The starting design is a 63-residue, three-helix minibinder that lays its first and third helices across a largely hydrophobic face of a bacterial HTH ArsR-type domain-containing protein.

Target sequence: MANIRNDVEFFAAQFKALSNPHRLAMFHRLASCCPPGTSCNTEDAVRYSVGQLGADVDISASTLSHHLKELHRAGLVQMARKGQQVECWVAPQTLEQLAAFFSDLPAQPKMQGGNP

Starting binder sequence: NNFNLDEDAEDILEGAIAAAAILNILRTKKKPKDFLKSKEFKKAKKLAKKRFKKFIKELKKKR

In silico complex, binder last:
Amino acid sequence: MANIRNDVEFFAAQFKALSNPHRLAMFHRLASCCPPGTSCNTEDAVRYSVGQLGADVDISASTLSHHLKELHRAGLVQMARKGQQVECWVAPQTLEQLAAFFSDLPAQPKMQGGNP
Amino acid sequence: NNFNLDEDAEDILEGAIAAAAILNILRTKKKPKDFLKSKEFKKAKKLAKKRFKKFIKELKKKR
């Protein structure tokens, strides 16, 4: 069908997740910091966390937990349990895949991966 | 995947525009903490909206 095939549905789910202003701010914050081990577990991120994610985006604890799960389900944020905490981050591959998708839009002649 | 292309098209467009704007700013290695409220972000969103109109049409055709 289109050269971007099933990639369109993959990225559409990610774009839908980012349509919420809180999730967008969270994603931007995580993508800007990038280290694994940002203390964004659901129980710590708002109460006392480093404060960066919750405070920077002005989000309550319960809202933060919900939005982190939505971002993870869309593949935008990685989460890993480390001991009693959950680390979250944006993988460099996630940013690279998004950048490649935008470079291959019809208004741009560049194609990544496809060879029609 | 719990999205519906016809029902979610506006959300998908908003998210795509926002994502493109973030990536454009990050690619320039500019990382202002308040950039989501900045004129740069709003300008990037306007540009991204122009680029994504065709993408959204393709999403609506694909089922």

Along the binder's helix 1, Ile12, Ala16, Ala19, Ala20 and Leu23 cover the region around target Phe15 and Phe102, while Ala18, Ile22 and Leu26 follow the target helix running from Leu24 to Ala31. Binder Asp8 pairs with target Lys16, and helix 3 lies over target Val8 and Phe101. All structures and binding outcomes described here are computational predictions, and none comes from an assay.

The first variant combines Glu7Val and Ala16Leu in helix 1. Glu7 has no stable partner, while Ala16 rests on target Phe15. The pair is expected to enhance affinity, and the variant becomes the parent sequence, on which further replacements are built. Leu16 extends to target Phe101 and Phe102 as well as Phe15, and binder Arg51 gains a hydrogen bond to the backbone of target Phe101. Fuller coverage of the aromatic patch may help, although Val7, still without a partner, could contribute indirectly.

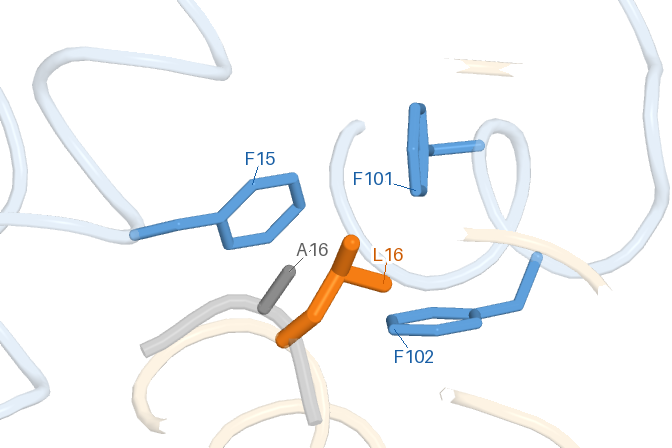
Ala16Leu, with the old side chain in gray, the new one in orange, and target Phe15, Phe101 and Phe102 in blue. Each close-up shows one of several predicted models, with close polar atoms joined by dashes; the description keeps to bonds found in a majority of the models.

Asn1Pro changes the binder's N-terminus and Lys50Arg changes helix 3, both at residues with no lasting target contact. Predicted binding is essentially unchanged, and the parent sequence stays. Neither new side chain engages the target, which probably explains the indifference.

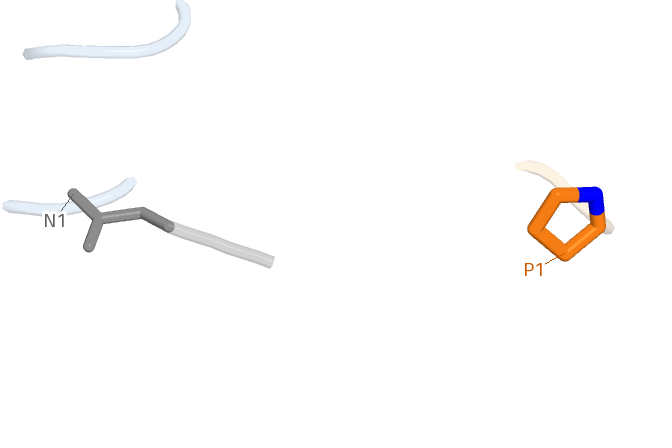
Asn1Pro, with the old binder laid onto the new pose and no target residue near enough to draw.

Leu16Val shortens the side chain lying on target Phe15, Phe101 and Phe102, while Ile22Tyr enlarges the one nestled against target Leu24, Phe27 and His28. Computed binding goes down sharply, and both are discarded. The binder has no reliable placement, so its new contacts cannot be read. Tyrosine may be too bulky for its site, and β-branched valine is a poorer helix former than leucine; either could be responsible.

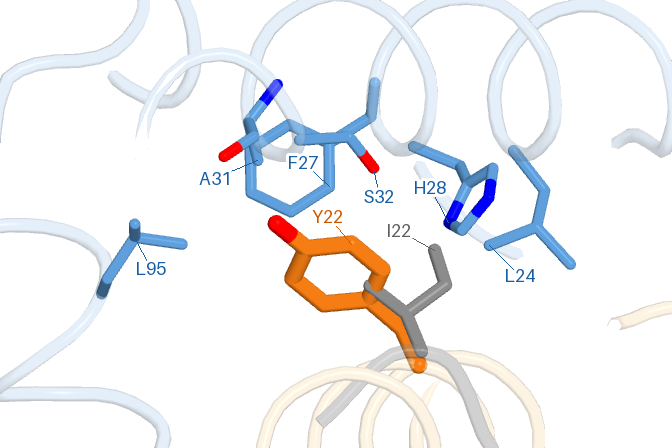
Ile22Tyr among target Leu24, Phe27, His28 and their neighbors.

Lys50Arg now appears alone, exchanging one positive side chain for another at a position that does not engage the target. It is predicted to be tolerated, without enough change to displace the parent sequence. Arg50 finds no partner either, and a salt bridge between binder Lys54 and target Asp104 disappears at no evident cost.

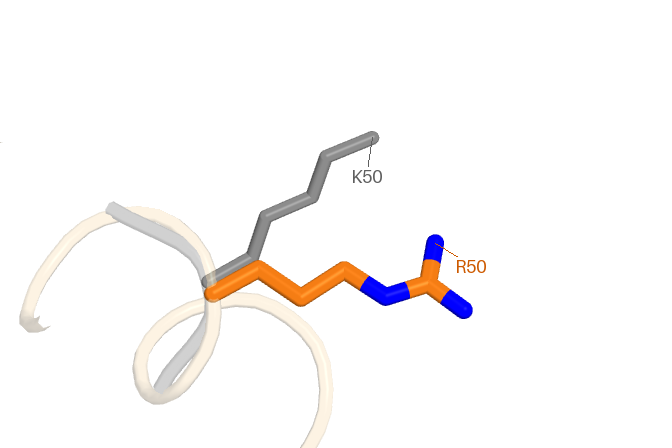
Lys50Arg, with no target residue close enough to be shown.

The next variant carries Gly15Val and Leu26Phe in helix 1. Gly15 grazes target Phe15, Leu18 and Ser19, and Leu26 sits against target Ala31 and Ser32. Predicted binding is far weaker, so the parent sequence is retained. No dependable arrangement of the complex emerges. Glycine may permit a close approach that valine obstructs, or the rigid phenyl ring may fit poorly where leucine sat.

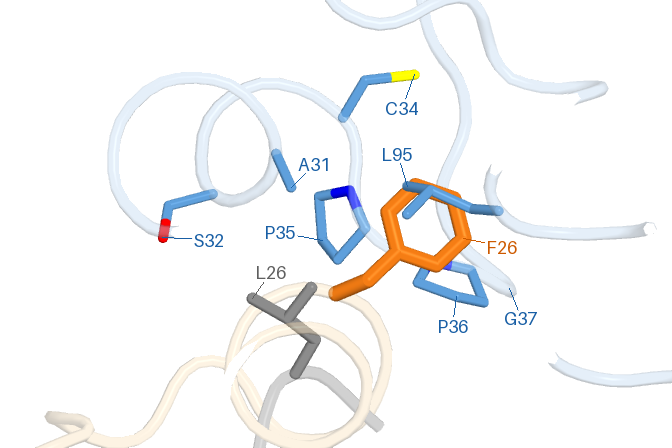
Leu26Phe superposed on the earlier pose, near target Ala31, Ser32, Leu95 and the stretch from Cys34 to Gly37.

Lys30Met alters a binder loop residue with no steady partner, and Phe55Leu trims a helix 3 residue that contacts target Val8, Phe11, Ala12, Phe15 and Phe101. Together they are predicted to be advantageous, and both enter the parent sequence. Leu55 gives up target Phe11 but keeps the rest, and binder Leu59 now also meets target Glu9. A smaller hydrophobic side chain may let helix 3 settle more comfortably. Met30 stays off the interface, though its effect is not separated out.

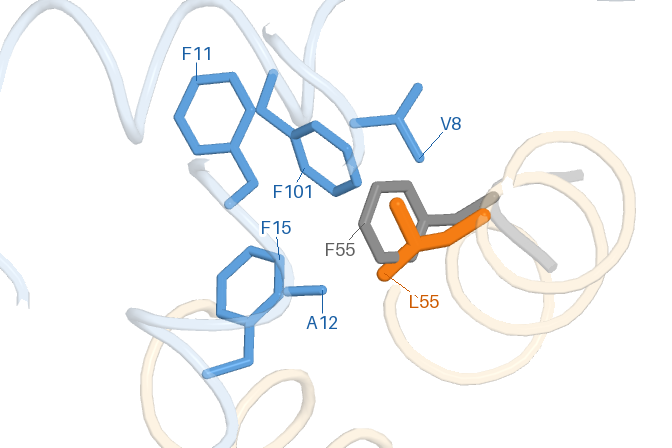
Phe55Leu facing target Val8, Phe11, Ala12, Phe15 and Phe101.

Arg51Ala removes a helix 3 side chain that lies on target Phe101 and Phe102, hydrogen-bonds to the Phe101 backbone and forms a salt bridge with target Asp104. Computed binding goes up, and the replacement is kept. Ala51 only brushes target Phe101, while binder Lys61 gains a backbone hydrogen bond to target Arg5. The local contacts do not explain the gain; perhaps confining a long, charged side chain beside an aromatic patch costs more than its polar bonds repay.

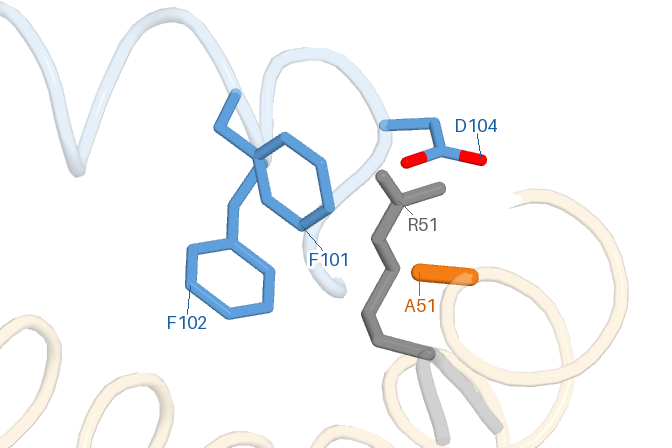
Arg51Ala beside target Phe101, Phe102 and Asp104.

Asp8Asn neutralizes the binder's salt-bridge partner for target Lys16, and Leu26Tyr puts a phenol where leucine touches target Ala31, Ser32 and Leu95. This variant is far inferior by the score and is dropped. Its binding mode is unresolved. The lost charge pair and the bulkier ring are both reasonable suspects, and the result cannot distinguish them.

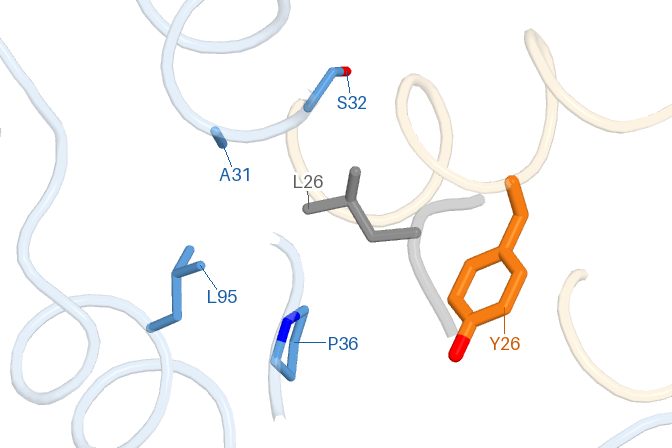
Leu26Tyr overlaid on the earlier pose, with target Ala31, Ser32, Pro36 and Leu95.

Ile22Asp, on its own, changes the helix 1 residue seated against target Leu24, Phe27 and His28. It is predicted to be severely damaging, and isoleucine stays. The binder no longer docks in a well-defined way. Aspartate probably both removes hydrophobic packing and brings a charge into a mostly nonpolar site, and it is also less suited to a helix.

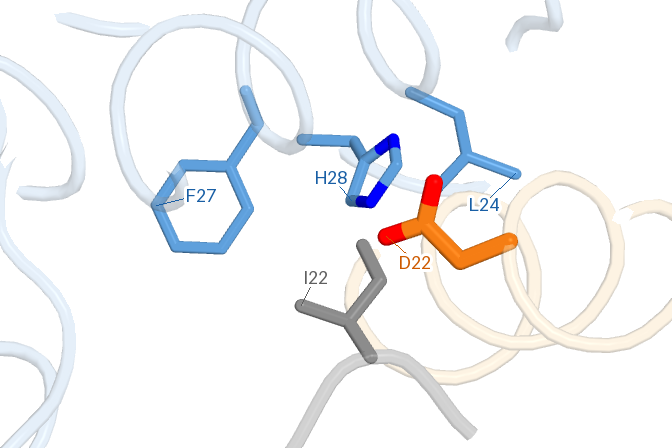
Ile22Asp placed on the earlier pose, opposite target Leu24, Phe27 and His28.

In helix 3, Ala44Leu enlarges a residue with no persistent contact, while Leu55Phe restores the original ring where leucine meets target Val8, Ala12, Phe15 and Phe101. The combination is expected to reduce affinity and is not adopted. Leu44 finds no partner. Phe55 regains target Phe11, but binder Leu16 loses target Phe101 and binder Lys61 loses its bond to target Arg5. Both exchanges at position 55 thus point toward leucine, perhaps because the ring displaces neighboring contacts, though neither is made in isolation.

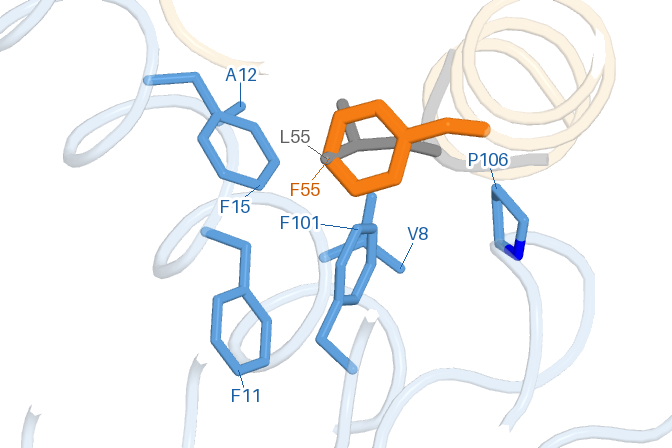
Leu55Phe with target Val8, Phe11, Ala12, Phe15, Phe101 and Pro106.

Ala51Leu and Leu59Phe both add bulk to helix 3. Ala51 lightly touches target Phe101, whereas Leu59 rests on target Val8 and Glu9 and makes a backbone hydrogen bond to target Arg5. Predicted binding is much weaker, leaving the parent sequence in place. There is no trustworthy pose to inspect, but either larger side chain could hold the helix away from the target.

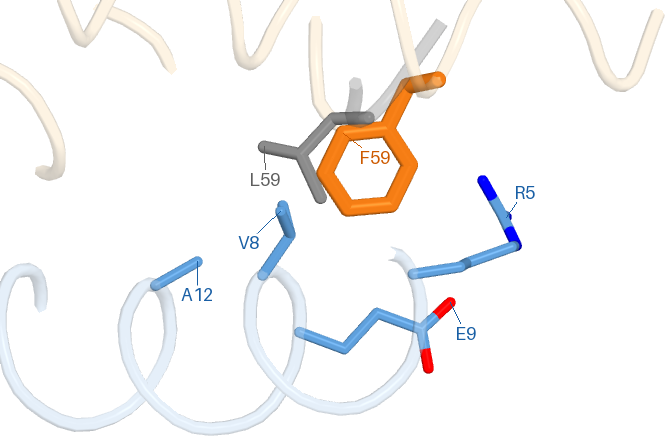
Leu59Phe near target Arg5, Val8, Glu9 and Ala12.

Lys43Asp reverses a charge on helix 3, at a residue with no regular target contact. Computed binding goes down, so lysine is retained. Asp43 makes no steady contact either, and direct interactions offer no explanation. Longer-range repulsion from target Asp104, or a change in the binder's own stability, is conceivable.

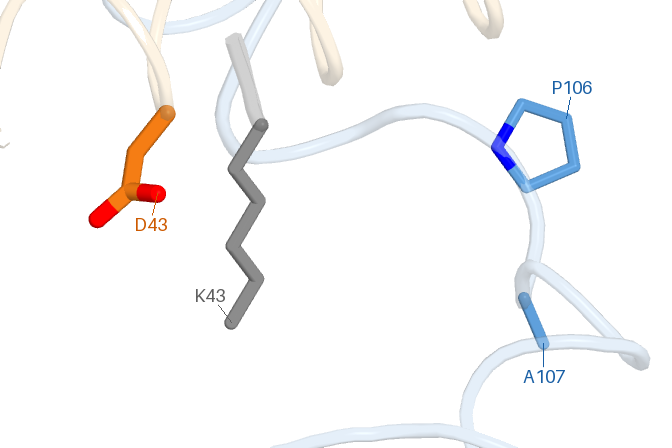
Lys43Asp, with target Pro106 and Ala107 in view.

Ile22His puts an imidazole at the site formed by target Leu24, Phe27 and His28. It comes with Lys61Trp in the binder's tail, where lysine has a backbone hydrogen bond to target Arg5. The pair is expected to reduce affinity greatly and is set aside. The binder's position becomes uncertain. A polar ring at position 22 is the likelier cause, given the aspartate result, but tryptophan may share the blame.

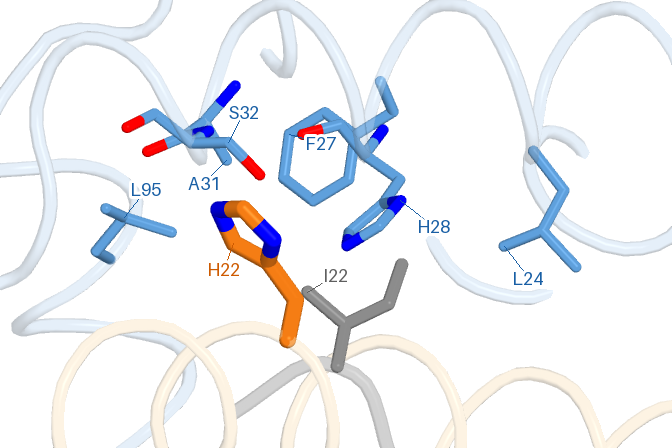
Ile22His mapped onto the earlier pose, surrounded by target residues including Leu24, Phe27 and His28.

Leu16Phe brings an aromatic ring to the position touching target Phe15, Phe101 and Phe102, and Ile22Ser shrinks the residue against target Leu24, Phe27 and His28. By the score this variant is markedly inferior, and neither replacement is carried forward. It yields no convincing docked structure. Small, polar serine probably leaves the isoleucine site unfilled, and crowding by Phe16 may add to the loss.

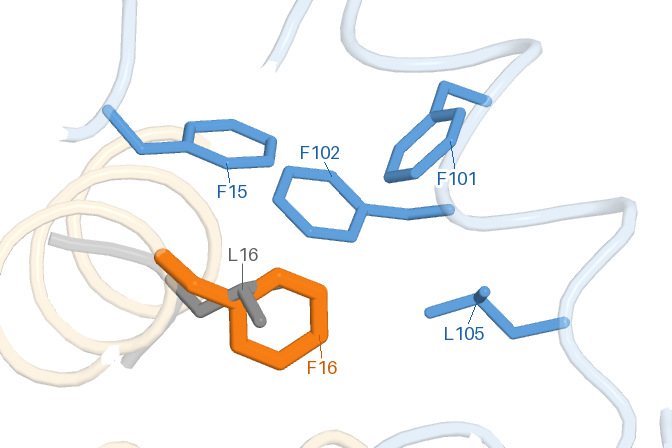
Leu16Phe against target Phe15, Phe101, Phe102 and Leu105.

Asp11Glu and Arg63Lys both preserve charge. Asp11, in helix 1, contacts target Ser19, and the terminal Arg63 lies against target Arg5. Computed binding holds about level, and the parent sequence is unchanged. The longer Glu11 reaches target Lys16 as well as Ser19, while Lys63 lets go of target Arg5. These peripheral changes may cancel, or each may matter little.

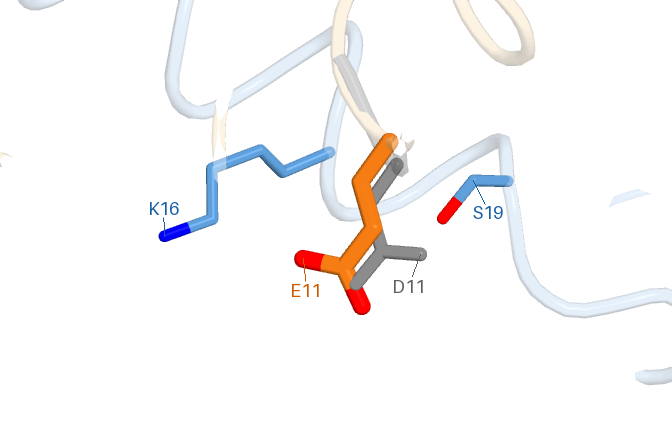
Asp11Glu alongside target Lys16 and Ser19.

Glu14His changes a helix 1 residue that skims target Ser19, and Leu16Ala returns to alanine where leucine spans target Phe15, Phe101 and Phe102. Predicted binding is stronger, and this variant becomes the parent sequence. His14 still only skims target Ser19, and Ala16 keeps just target Phe15. However, binder Ile12 now settles on target Phe15, and binder Ala51 on target Phe101 and Phe102. With position 51 already small, alanine at 16 may let both helices draw closer. Removing the charge at 14 could also matter, and since position 16 never changes alone, its preference remains open.

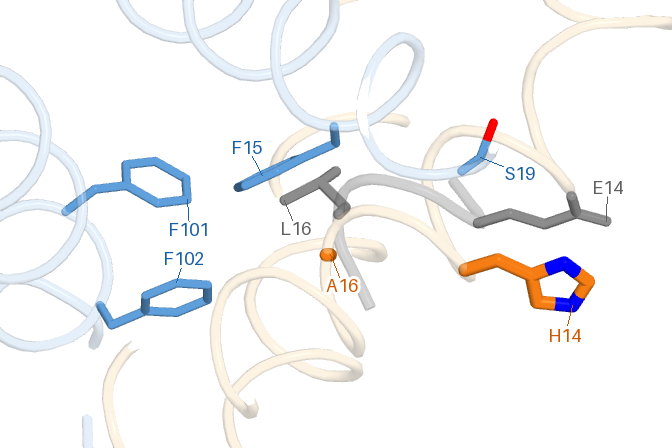
Leu16Ala and Glu14His with target Phe15, Ser19, Phe101 and Phe102.

Asn1Pro is next paired with Leu26Arg. Asn1 now makes glancing contact with target Glu9 and Ala13, and Leu26 lies on target Ala31, Ser32 and Leu95. The pair is predicted to be damaging and is not kept. Pro1 has no stable partner. Arg26 stays on target Ala31 and Leu95 and hydrogen-bonds to the Ala31 backbone, but loses Ser32. Because Pro1 appeared in a neutral variant earlier, arginine is the more probable cause, its new bond perhaps failing to offset a charge in a nonpolar spot.

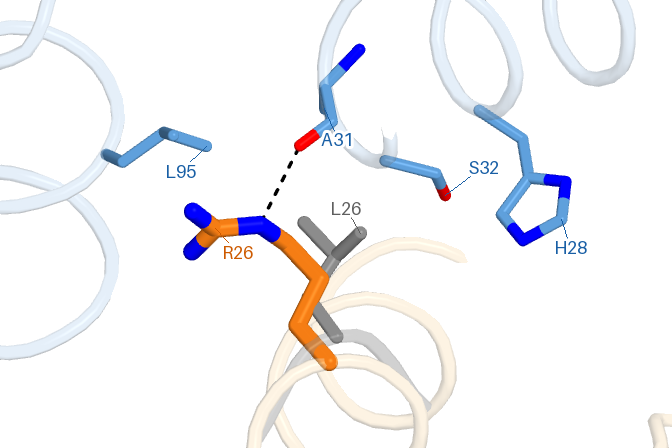
Leu26Arg next to target His28, Ala31, Ser32 and Leu95.

Leu47Val shortens a helix 3 residue touching target Leu105, and Ala51Lys lengthens the one on target Phe101, Phe102 and Leu105. They are predicted to be tolerated, with no clear gain, so the parent sequence stands. Both positions lose target Leu105, and Val47 only brushes target Phe102. Lys51 keeps the aromatic contacts, hydrogen-bonds to the backbone of target Ser103 and forms a salt bridge with target Asp104. The new polar bonds may roughly balance the lost packing.

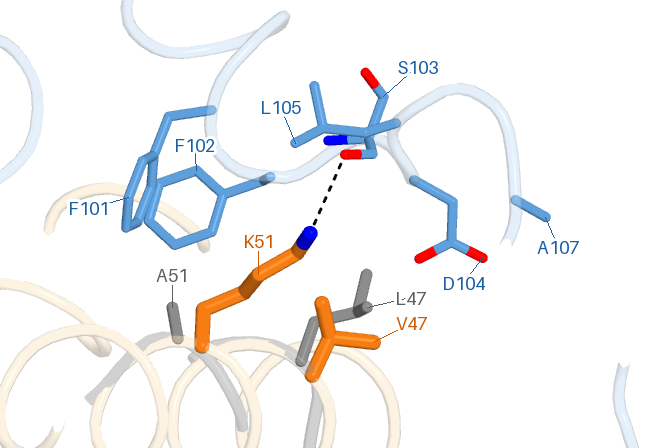
Ala51Lys and Leu47Val beside target Phe101 through Leu105 and Ala107.

The best design overall is therefore the variant produced by Glu14His and Leu16Ala. It differs from the start by Glu7Val, Glu14His, Lys30Met, Arg51Ala and Phe55Leu, of which only Arg51Ala is assessed alone. Its predicted binding is far stronger than that of the starting design, and its interface is modelled with confidence.

Final binder sequence: NNFNLDVDAEDILHGAIAAAAILNILRTKMKPKDFLKSKEFKKAKKLAKKAFKKLIKELKKKR

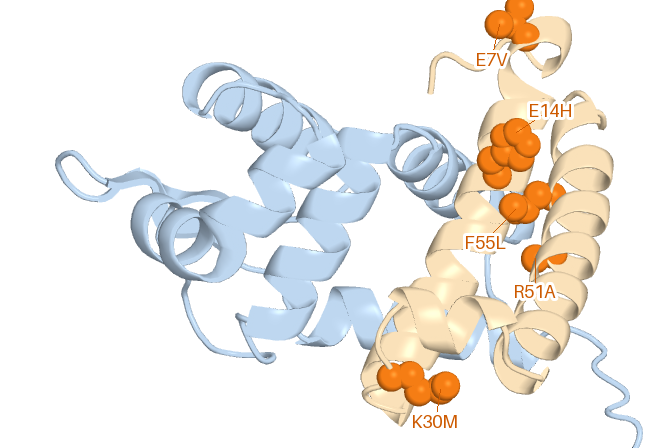
The whole final complex, with the target in pale blue, the binder in pale orange, and side chains that differ from the start as orange spheres.

For this target, the predictions favor two helices that fit closely through small or aliphatic side chains. Binder Ile12 and the alanines at 16, 19, 20 and 51 cover the aromatic patch of target Phe15, Phe101 and Phe102, flanked by binder Leu23 and Leu47. At position 51, alanine is preferred to arginine despite the latter's polar bonds. Over target Val8, leucine appears to suit positions 55 and 59 better than phenylalanine does. Along the target helix from Leu24 to Ser32, the favored residues are isoleucine at 22 and leucine at 26, and at the polar edge binder Asp8 is worth keeping opposite target Lys16.

The predictions most directly disfavor aspartate at binder position 22 and, less strongly, at 43. With the caution that paired replacements require, they also argue against other polar or aromatic residues at 22, rings or arginine at 26, and a branched side chain in place of Gly15. Added bulk and extra contacts do not reliably raise computed binding here; a close, uncrowded hydrophobic fit seems to count for more.